Client: How does an antibody grip a surface where exposed strand backbone, charged side chains and nonpolar patches sit side by side? That is the problem at this site on bacterial 6-carboxy-5,6,7,8-tetrahydropterin synthase.

The target is: MTVIHDATNTGGQIVRVTATYSFEAAHFLPKVPEGHKCRRLHGHNYRVDVTVAGGLDARGFVLDYAELDAVVQPIIDELDHRCLNDIPGLDNPTSEILALWLRDRIAKKAGAKPTIRVWETPRYLVEVA

The starting antibody Fv is: VH: QVQLVQSGAEVKKPGSSVKVSCKASGGSISSYSIHWVRQAPGQGLEWIGRIFPKVGVTNYNQKFKGRATITADKSTSTAYMELSSLRSEDTAVYYCARKRRRGLIILAYWGQGTLVTVSS VL: QIQLTQSPSSLSASVGDRVTITCSASSSVELFYWYQQKPGKAPKAWIYYASNLVSGVPSRFSGSGSGTDYTLTISSLQPEDFATYYCQQHSSSTWTFGGGTKVEIK

Folding the sequences together gives this model.
């Protein structure tokens, strides 16, 4: 997938495009103290923003949204309706670890390192670049 | 194609309980959350709660916590919503719903609805 | 919990009219949706992530907004658009619907 162009194609400007994804999953946090509410299995609605930066191609786009979705959506589908703790690399699935896991998986398939933002709640997000 | 088929209409007395079923065809319920939403006559939609059938985890609208119980039977691909201590204001059409297999947590598949009438 | 207030609760309009429906959240929301419902029928998914049309929804529909204030607009009302529209949000483990806006023929 070649969705990112260097800044020389835009006169030195970098453009960022963000796509939003969501999924429902359950998790527990095994490393919090015994008695902590998050140690028990519980469900969340997650929001994930995937941001890709680059210059404009000949059509005036940073990327084709359908191509981005083709990379990202299958990865979101691996998480959706699962207990996150059952997924390799997510045995301690904090929002931070989930964001890093997503970034690394998307980067591997996209050939470029995205910025990932994860909301477990509306008030707080985790961002990894 | 996924279809959600609900149990038939019920007439209940105040103080009793009702249990509505929602059977999935064209797929298993174990892979996706099942949501319950009700609509009183002439009123809007009200989310009751959901279940993740694979793990048995539930989340409830606080309004219904203590009265609503959502369960699932994976062997029959059927989800259930039980509402206890019924009052006349619980008269409503009760829907089950789920998202489509890929993508978004928008409720794309809805059952036909089950009318529950609570009257003395 | 986050409450959604829709305005107006009902409106009367003629075919061809531009119709705008608003939905205000009591605090900022992450993900925002619209549903269409006709009498006697289950709701239909209509708009997701505030502005994206569900497949099959006519292009005369649009959605916009962020944070606490969201709108659904019908650019030129058609006979099949007379229905009730509900906004919806979810955050963490909770889902909330707005009270609905009934669009009626004038």
């Amino acid at each position: 997938m070649t969705v990112i162009h260097d800044a020389t194609n835009t006169g030195g400007q970098i453009v960022r495009v963000t796509a939003t994804y969501s999924f429902e999953a359950a998790h527990f946090l095994p490393k919090v103290p015994e008695g902590h509410k998050c140690r028990r299995l519980h469900g969340h609605n997650y929001r994930v923003d995937v941001t890709v930066a680059g210059g404009l191609d000949a059509r005036g786009f940073v990327l084709d949204y359908a191509e981005l979705d083709a990379v990202v959506q299958p990865i979101i589908d691996e998480l959706d309706h699962r207990c996150l703790n059952d997924i390799p690399g997510l045995d301690n699935p904090t929002s931070e670890i989930l964001a890093l896991w997503l970034r690394d998986r998307i980067a591997k398939k996209a050939g470029a390192k995205p910025t990932i933002r994860v909301w477990e709640t509306p008030r707080y997000l985790v961002e990894v670049a | 194609q996924v279809q959600l088929v609900q149990s038939g209409a019920e007439v209940k007395k105040p103080g009793s309980s009702v249990k509505v079923s929602c059977k999935a065809s064209g797929g298993s319920i174990s892979s996706y959350s099942i949501h319950w939403v009700r609509q009183a006559p002439g009123q809007g939609l009200e989310w009751i709660g959901r279940i993740f059938p694979k793990v048995g985890v539930t989340n409830y609208n606080q309004k219904f916590k203590g009265r609503a119980t959502i369960t699932a039977d994976k062997s029959t691909s059927t989800a259930y919503m039980e509402l206890s201590s019924l009052r006349s204001e619980d008269t409503a059409v009760y829907y089950c719903a789920r998202k489509r297999r890929r993508g978004l947590i928008i409720l794309a598949y809805w059952g036909q609805g089950t009318l529950v009438t609570v009257s003395s | 919990q986050i409450q959604l207030t829709q305005s107006p609760s009902s409106l009367s309009a003629s075919v061809g009219d531009r119709v705008t429906i608003t939905c205000s959240a009591s605090s900022s929301v992450e993900l925002f949706y619209w549903y269409q419902q006709k009498p006697g029928k289950a709701p239909k998914a209509w708009i997701y992530y505030a502005s994206n049309l569900v497949s099959g929804v006519p292009s005369r529909f649009s959605g916009s907004g962020s944070g606490t204030d969201y709108t659904l607009t019908i650019s030129s009302l058609q006979p099949e658009d007379f229905a009730t529209y509900y906004c919806q949000q979810h955050s963490s483990s909770t889902w909330t619907f707005g009270g609905g806006t009934k669009v009626e023929i004038k």

Consultant: It has to cover the nonpolar patches while finding partners for the polar groups it buries. All the structures and outcomes we discuss are model predictions, not measurements. Numbering runs sequentially along each chain. Binder residues are marked heavy or light, and the rest are the target's. Each round starts from the template, the best design so far.

Client: Light Ser92 makes a backbone-to-backbone hydrogen bond with target Asn45. What's light S92D likely to do to binding?

Consultant: Likely diminish it greatly. No reliable bound arrangement emerges. Aspartate could make the same backbone bond, so I suspect its charge or bulk, perhaps because target Glu120 is nearby.

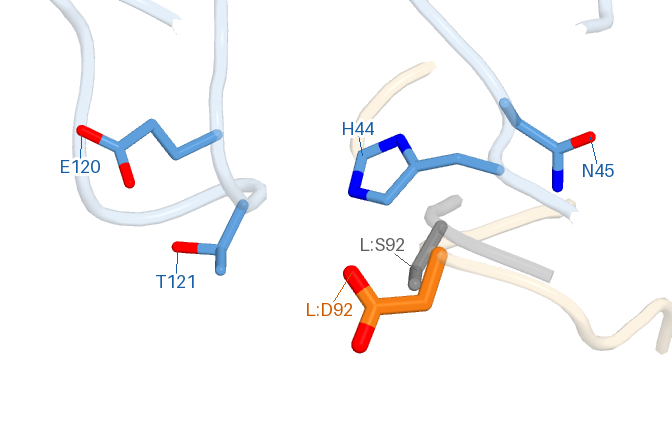
Light S92D beside target His44, Asn45 and Glu120, with the old side chain gray, the new one orange and target residues blue. Throughout, dashed lines are the polar contacts of just the one model drawn; the description keeps to bonds found in a majority of the models.

Client: Heavy Lys54 sits near the like-charged Arg82, heavy Arg102 grazes Asp77, and light Glu30 lies against Trp119, Thr121 and Pro122, its backbone bonded to Arg47. Can you tell me whether heavy K54P/R102F with light E30D improves or worsens binding?

Consultant: Worsens it sharply, by prediction. The complex is too uncertain to read contacts from, and no single replacement can be blamed.

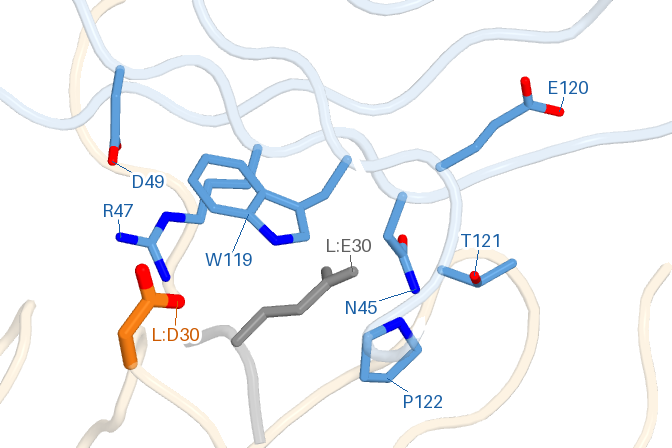
Light E30D laid onto the template's pose, near target Arg47, Trp119 and Pro122.

Client: Heavy Ile105 rests on the strand at Ser22, Phe23 and Glu24. Would heavy I105L tighten or loosen the grip?

Consultant: Loosen it, in the model. Leucine keeps those partners and adds Asn45. Despite some gains elsewhere, heavy His35 loses its hydrogen bond to Glu24, and light Glu30 leaves Thr121 and Pro122. The different branching may unsettle this template's fit.

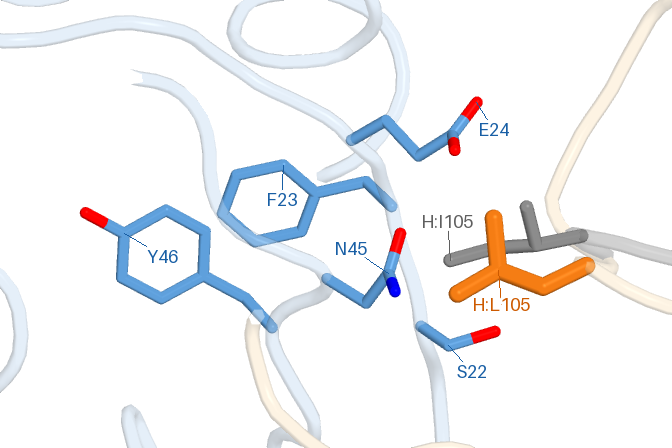
Heavy I105L with target Ser22, Phe23, Glu24 and Asn45.

Client: Heavy Ser33 hydrogen-bonds to Glu24 and His81, heavy Arg50 salt-bridges Glu24 and bonds to Asn45, and heavy Val55 brushes Ala26, Leu41 and Cys83. True or false: heavy S33K/R50K/V55Y binds about as well as the template?

Consultant: False; predicted binding is far worse, with no dependable placement. The lysines may disrupt the bonding around Glu24, or tyrosine may crowd its neighbors, but these effects cannot be separated.

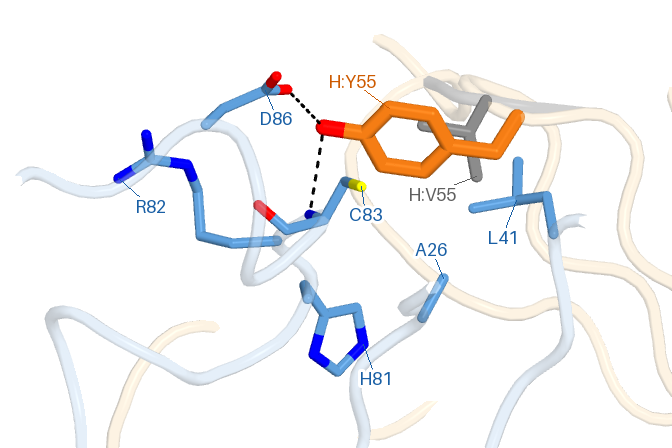
Heavy V55Y with target Ala26, Leu41, Arg82 and Cys83.

Client: Heavy Asn59 just reaches Gly43, and light Ser92 has its backbone bond to Asn45. Does heavy N59Y with light S92D bind more tightly than the template?

Consultant: No; expected binding is much weaker, and the complex is again unresolved. Light S92D does that alone, so we learn little about the tyrosine. The starting design remains the template.

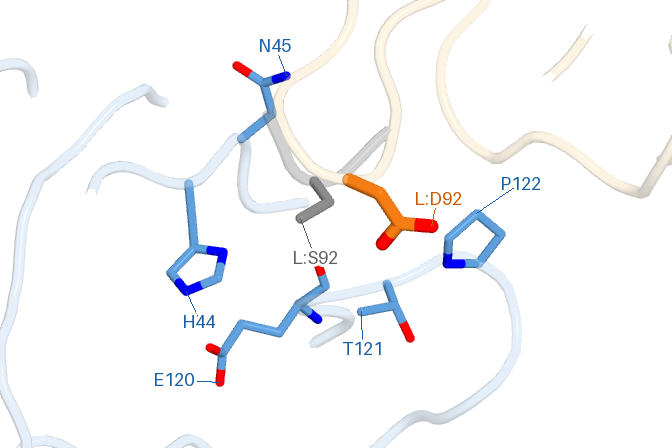
Light S92D laid onto the template's pose, near target His44, Asn45 and Glu120.

Client: Heavy Phe52 covers Glu24, Ala25 and Gly43. For heavy F52M, which direction does binding move, if any?

Consultant: Upward: predicted binding improves, and this becomes the template. Methionine keeps those contacts and reaches His81, while heavy Val55 settles against Ala26, Arg82 and Cys83. A flexible chain probably lets the loop seat more closely than a rigid ring does, although heavy His35 loses its bond to Glu24.

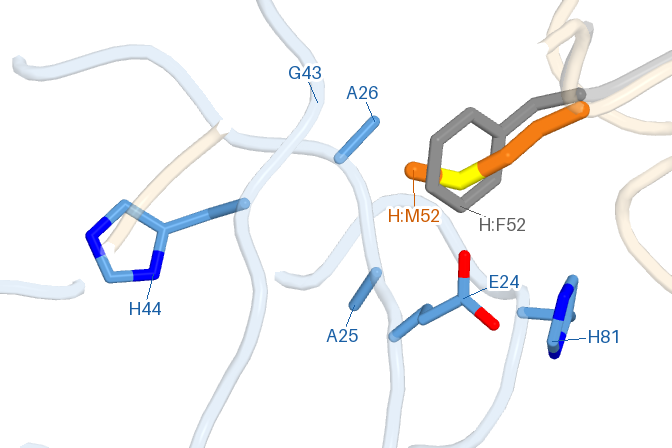
Heavy F52M with target Glu24, Ala25, Gly43 and His81.

Client: Heavy Ser33 bonds to Glu24 and His81, while heavy Arg100 and light Val54 have no lasting target contact. What's heavy S33N/R100K with light V54Q likely to do?

Consultant: Likely enhance binding, so all three enter the template. Heavy Asn33 bonds to Glu24 and leans on His81, and heavy His35 regains Glu24. His81 exchanges its packing with heavy Tyr32, Met52 and Lys99 for heavy Lys54. The amide plausibly suits this polar spot, but the other replacements could contribute indirectly.

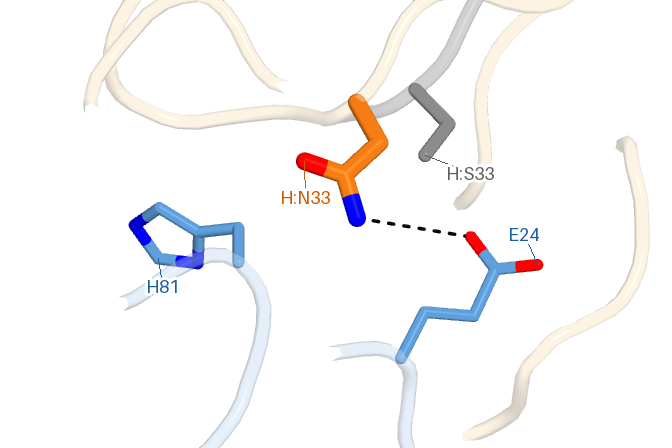
Heavy S33N with target Glu24 and His81.

Client: Heavy Asn59 now bonds to the Gly43 backbone, light Tyr49 touches Thr20 and hydrogen-bonds to Ser22, and light Ser93 skims Gly43 and Asn45. Does heavy N59Q with light Y49F/S93K improve or worsen binding?

Consultant: Worsens it greatly in the prediction, leaving no trustworthy pose. A longer amide, a missing hydroxyl and a new charge arrive together, so the cause stays open.

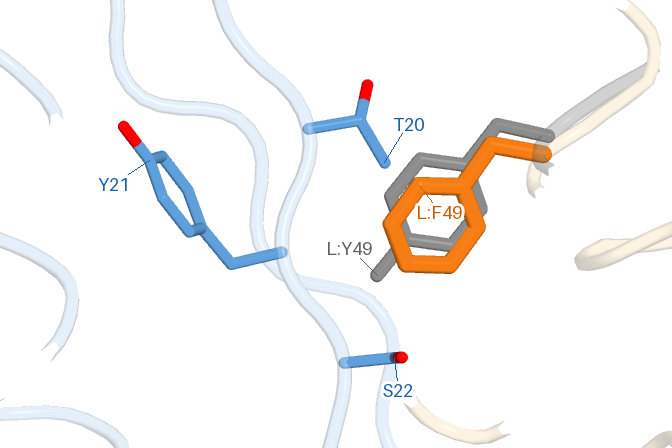
Light Y49F laid onto the template's pose, near target Thr20, Tyr21 and Ser22.

Client: Heavy Val55 nestles among Ala26, Leu41, Arg82 and Cys83. Would heavy V55F tighten or loosen the grip?

Consultant: Loosen it, as modelled. The ring trades Leu41 for His81. New hydrogen bonds appear elsewhere, but heavy Lys54 stops packing against Arg82 and heavy Val57 leaves Ala26. This hollow seems better sized for valine.

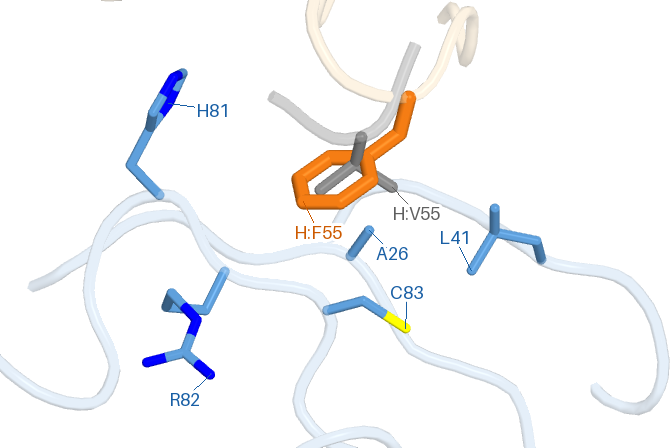
Heavy V55F with target Ala26, Leu41, His81, Arg82 and Cys83.

Client: Heavy Met52 spans Glu24, Ala25, Ala26 and Gly43, heavy Lys54 lies along His81 and Arg82, and light Ser93 skims Gly43 and Asn45. True or false: heavy M52H/K54L with light S93Y binds about as well as the template?

Consultant: False; computed binding is far worse, without a credible docked arrangement. Polar histidine may fit poorly where methionine packs, but this round does not isolate it.

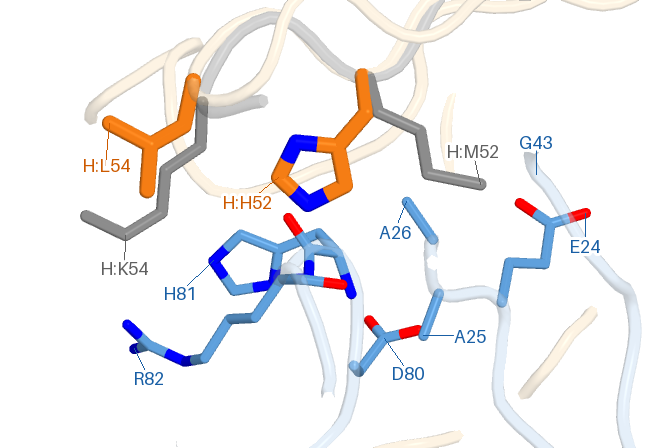
Heavy M52H/K54L laid onto the template's pose, near target Glu24, Ala26, His81 and Arg82.

Client: Heavy Val55 fills its hollow by Leu41, and light Glu30 touches Thr121 and Pro122, with a backbone bond to Arg47. Does heavy V55F with light E30A bind more tightly?

Consultant: No; predicted binding is weaker. Phenylalanine again swaps Leu41 for His81. Alanine keeps the backbone bond, which needs no side chain, but loses the packing. Heavy V55F is unfavorable alone, so alanine's share is unclear.

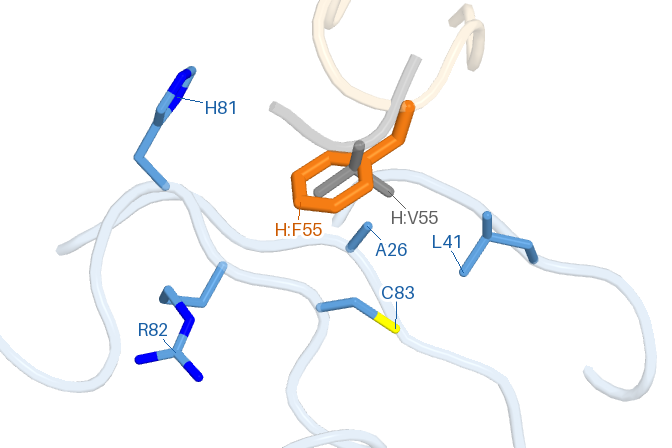
Heavy V55F among target Ala26, Leu41, His81 and Cys83.

Client: Heavy Val55 has those same neighbors, and light Tyr49 meets Thr20 and Ser22. Which way, if any, does binding move for heavy V55F with light Y49E?

Consultant: Downward, and steeply, in the model. Phenylalanine sits as before. Glutamate retains Thr20 and the Ser22 side-chain bond but loses the bond to that serine's backbone. This fares worse than heavy V55F alone, suggesting that a carboxylate is costly here, perhaps because it sheds water without gaining a salt bridge.

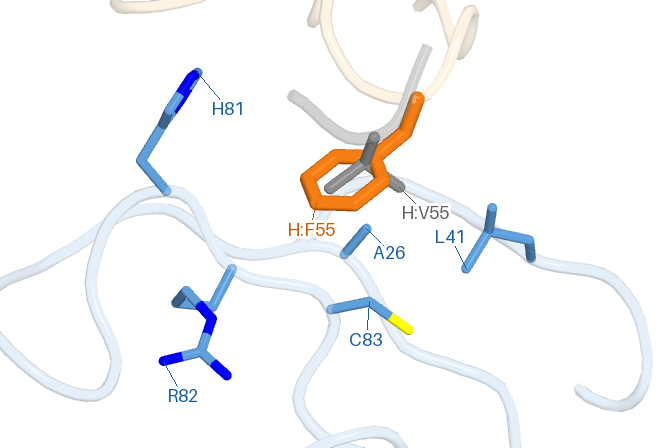
Heavy V55F beside target Ala26, Leu41, Arg82 and Cys83.

Client: Heavy Ile105 still rests on Ser22, Phe23 and Glu24, and light Glu30 meets Arg47, Thr121 and Pro122. What's heavy I105L with light E30F likely to do?

Consultant: Likely enhance binding, and both join the template. Leucine keeps the strand contacts. Light Phe30 retains the backbone bond and spreads across Asn45, Arg47, Trp119, Glu120, Thr121 and Pro122. An aromatic ring should suit the tryptophan and proline surfaces, and it removes a negative charge near Glu120. Since heavy I105L alone is unfavorable in the starting design, I infer that the ring drives the gain, though it is not tried alone.

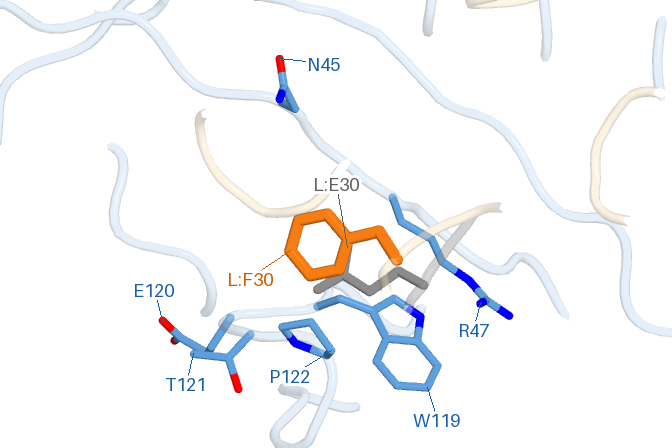
Light E30F with target Arg47, Trp119, Glu120 and Pro122.

Client: Heavy Asn33 now simply rests on His81, and light Phe30 covers that broad patch. Does heavy N33A with light F30E improve or worsen binding?

Consultant: Worsens it, by prediction. Alanine touches Glu24 instead, while glutamate keeps only Trp119, Pro122 and the backbone bond to Arg47. Heavy Val55 also loses Ala26 and Leu41. That fits a preference for the ring, but either replacement could contribute.

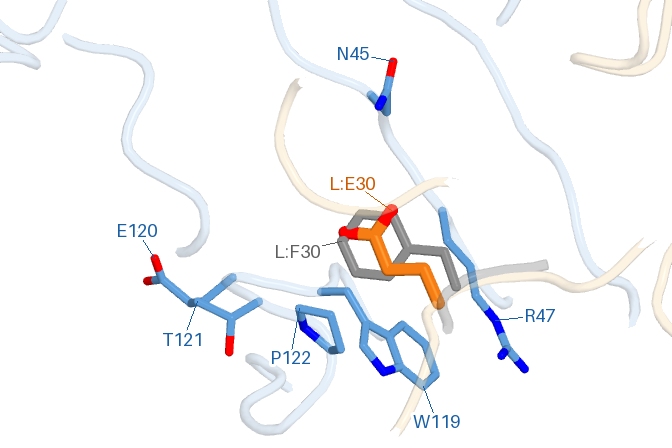
Light F30E with target Arg47, Trp119, Glu120 and Pro122.

Client: Light Tyr49 touches Thr20 and bonds to Ser22. Would light Y49T tighten or loosen the grip?

Consultant: Neither, likely, so the template keeps tyrosine. Threonine makes no persistent contact, but heavy Arg102 gains a salt bridge to Asp77 and packing with Gln73. Either those gains compensate or the tyrosine contributes little.

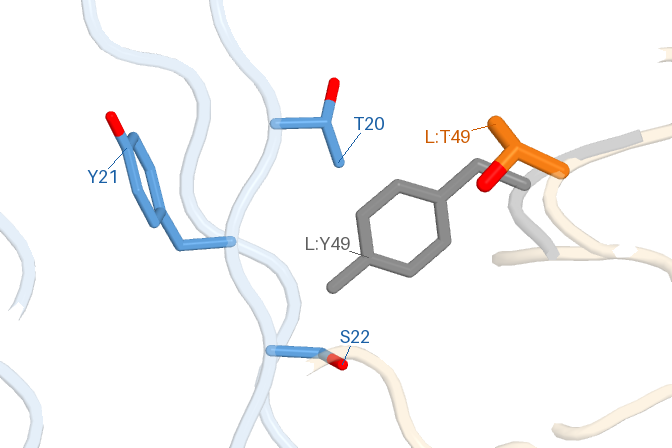
Light Y49T with target Thr20, Tyr21 and Ser22.

Client: Heavy Gly103 bonds through its backbone to Asp77, light Val29 grazes Pro122, and light Phe30 covers the Trp119 patch. True or false: heavy G103H with light V29L/F30L binds about as well as the template?

Consultant: False; modelled binding is far worse. The antibody shifts, and none of the new residues holds a stable contact. Losing glycine's compactness or the flat ring could each be responsible.

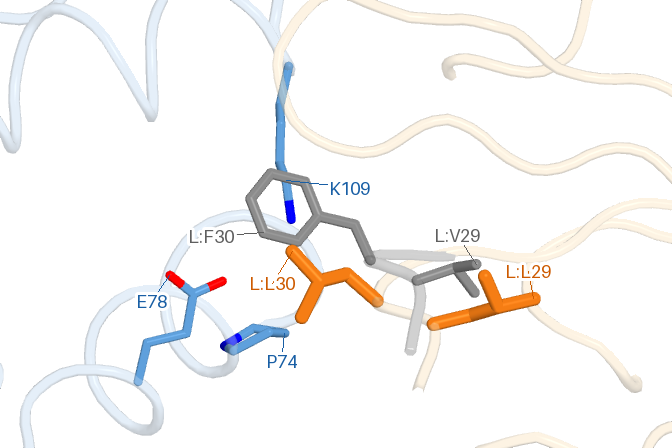
Light V29L/F30L, with the template laid onto the variant's pose and target Pro74, Glu78 and Lys109 drawn.

Client: Light Phe30 stretches from Asn45 and Arg47 to Trp119 and Pro122. Does light F30R bind more tightly than the template?

Consultant: No; expected binding is much weaker. Arginine finds no steady partner, the antibody moves, and heavy Met52 and Asn59 lose Gly43. Removing the ring and putting a positive charge beside Arg47 probably both hurt.

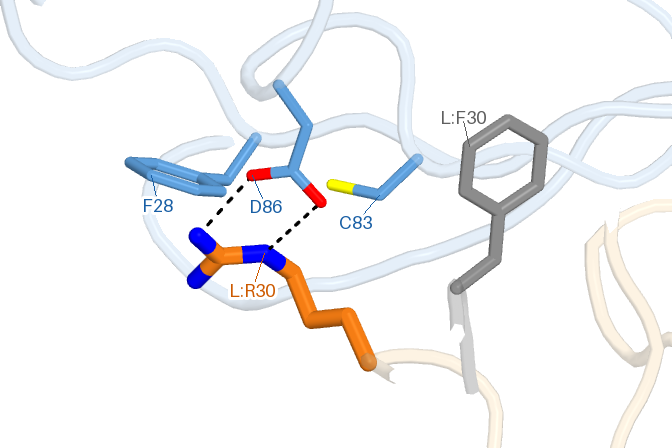
Light F30R, with the template laid onto the variant's pose and target Phe28, Cys83 and Asp86 drawn.

Client: Which design comes out best overall?

Consultant: The one carrying heavy S33N/F52M/R100K/I105L and light E30F/V54Q. It is predicted to bind far better than the start, with a confidently modelled interface.

Its sequence is: VH: QVQLVQSGAEVKKPGSSVKVSCKASGGSISSYNIHWVRQAPGQGLEWIGRIMPKVGVTNYNQKFKGRATITADKSTSTAYMELSSLRSEDTAVYYCARKKRRGLLILAYWGQGTLVTVSS VL: QIQLTQSPSSLSASVGDRVTITCSASSSVFLFYWYQQKPGKAPKAWIYYASNLQSGVPSRFSGSGSGTDYTLTISSLQPEDFATYYCQQHSSSTWTFGGGTKVEIK

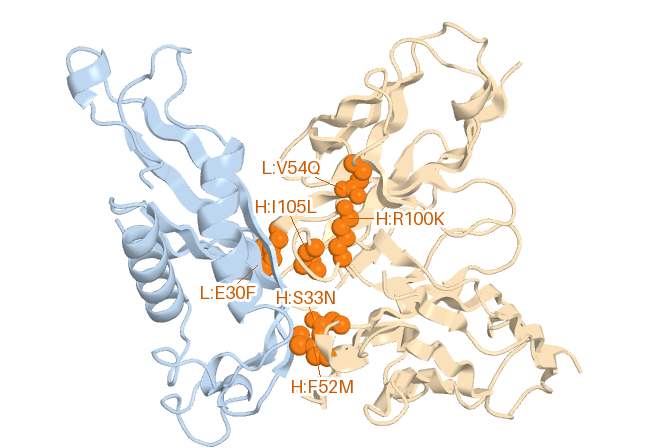
The whole final complex, with the target pale blue, the binder pale orange and side chains that differ from the start as orange spheres.

Client: So what does this target want from a binder?

Consultant: The predictions favor well-fitted nonpolar side chains around a polar center. That means an aromatic ring at light 30 for the patch around Arg47, Trp119 and Pro122, flexible methionine at heavy 52 over Glu24 to Ala26, and compact valine at heavy 55 beside Leu41. An aliphatic side chain at heavy 105 covers Ser22 to Glu24, though leucine shows no advantage alone.

The favored design also keeps its polar partners: heavy His35 and Arg50 for Glu24, heavy Lys99 for Asp80, heavy Asn59 for Gly43, and the backbones of heavy Gly103 and light Ser92 for Asp77 and Asn45. Heavy Asn33 rests on His81. Most of these are not varied singly, so their individual worth is uncertain.

Light 49 tolerates threonine but appears to disfavor glutamate. The predictions argue most clearly against aspartate at light 92, arginine at light 30 and a bulky ring at heavy 55.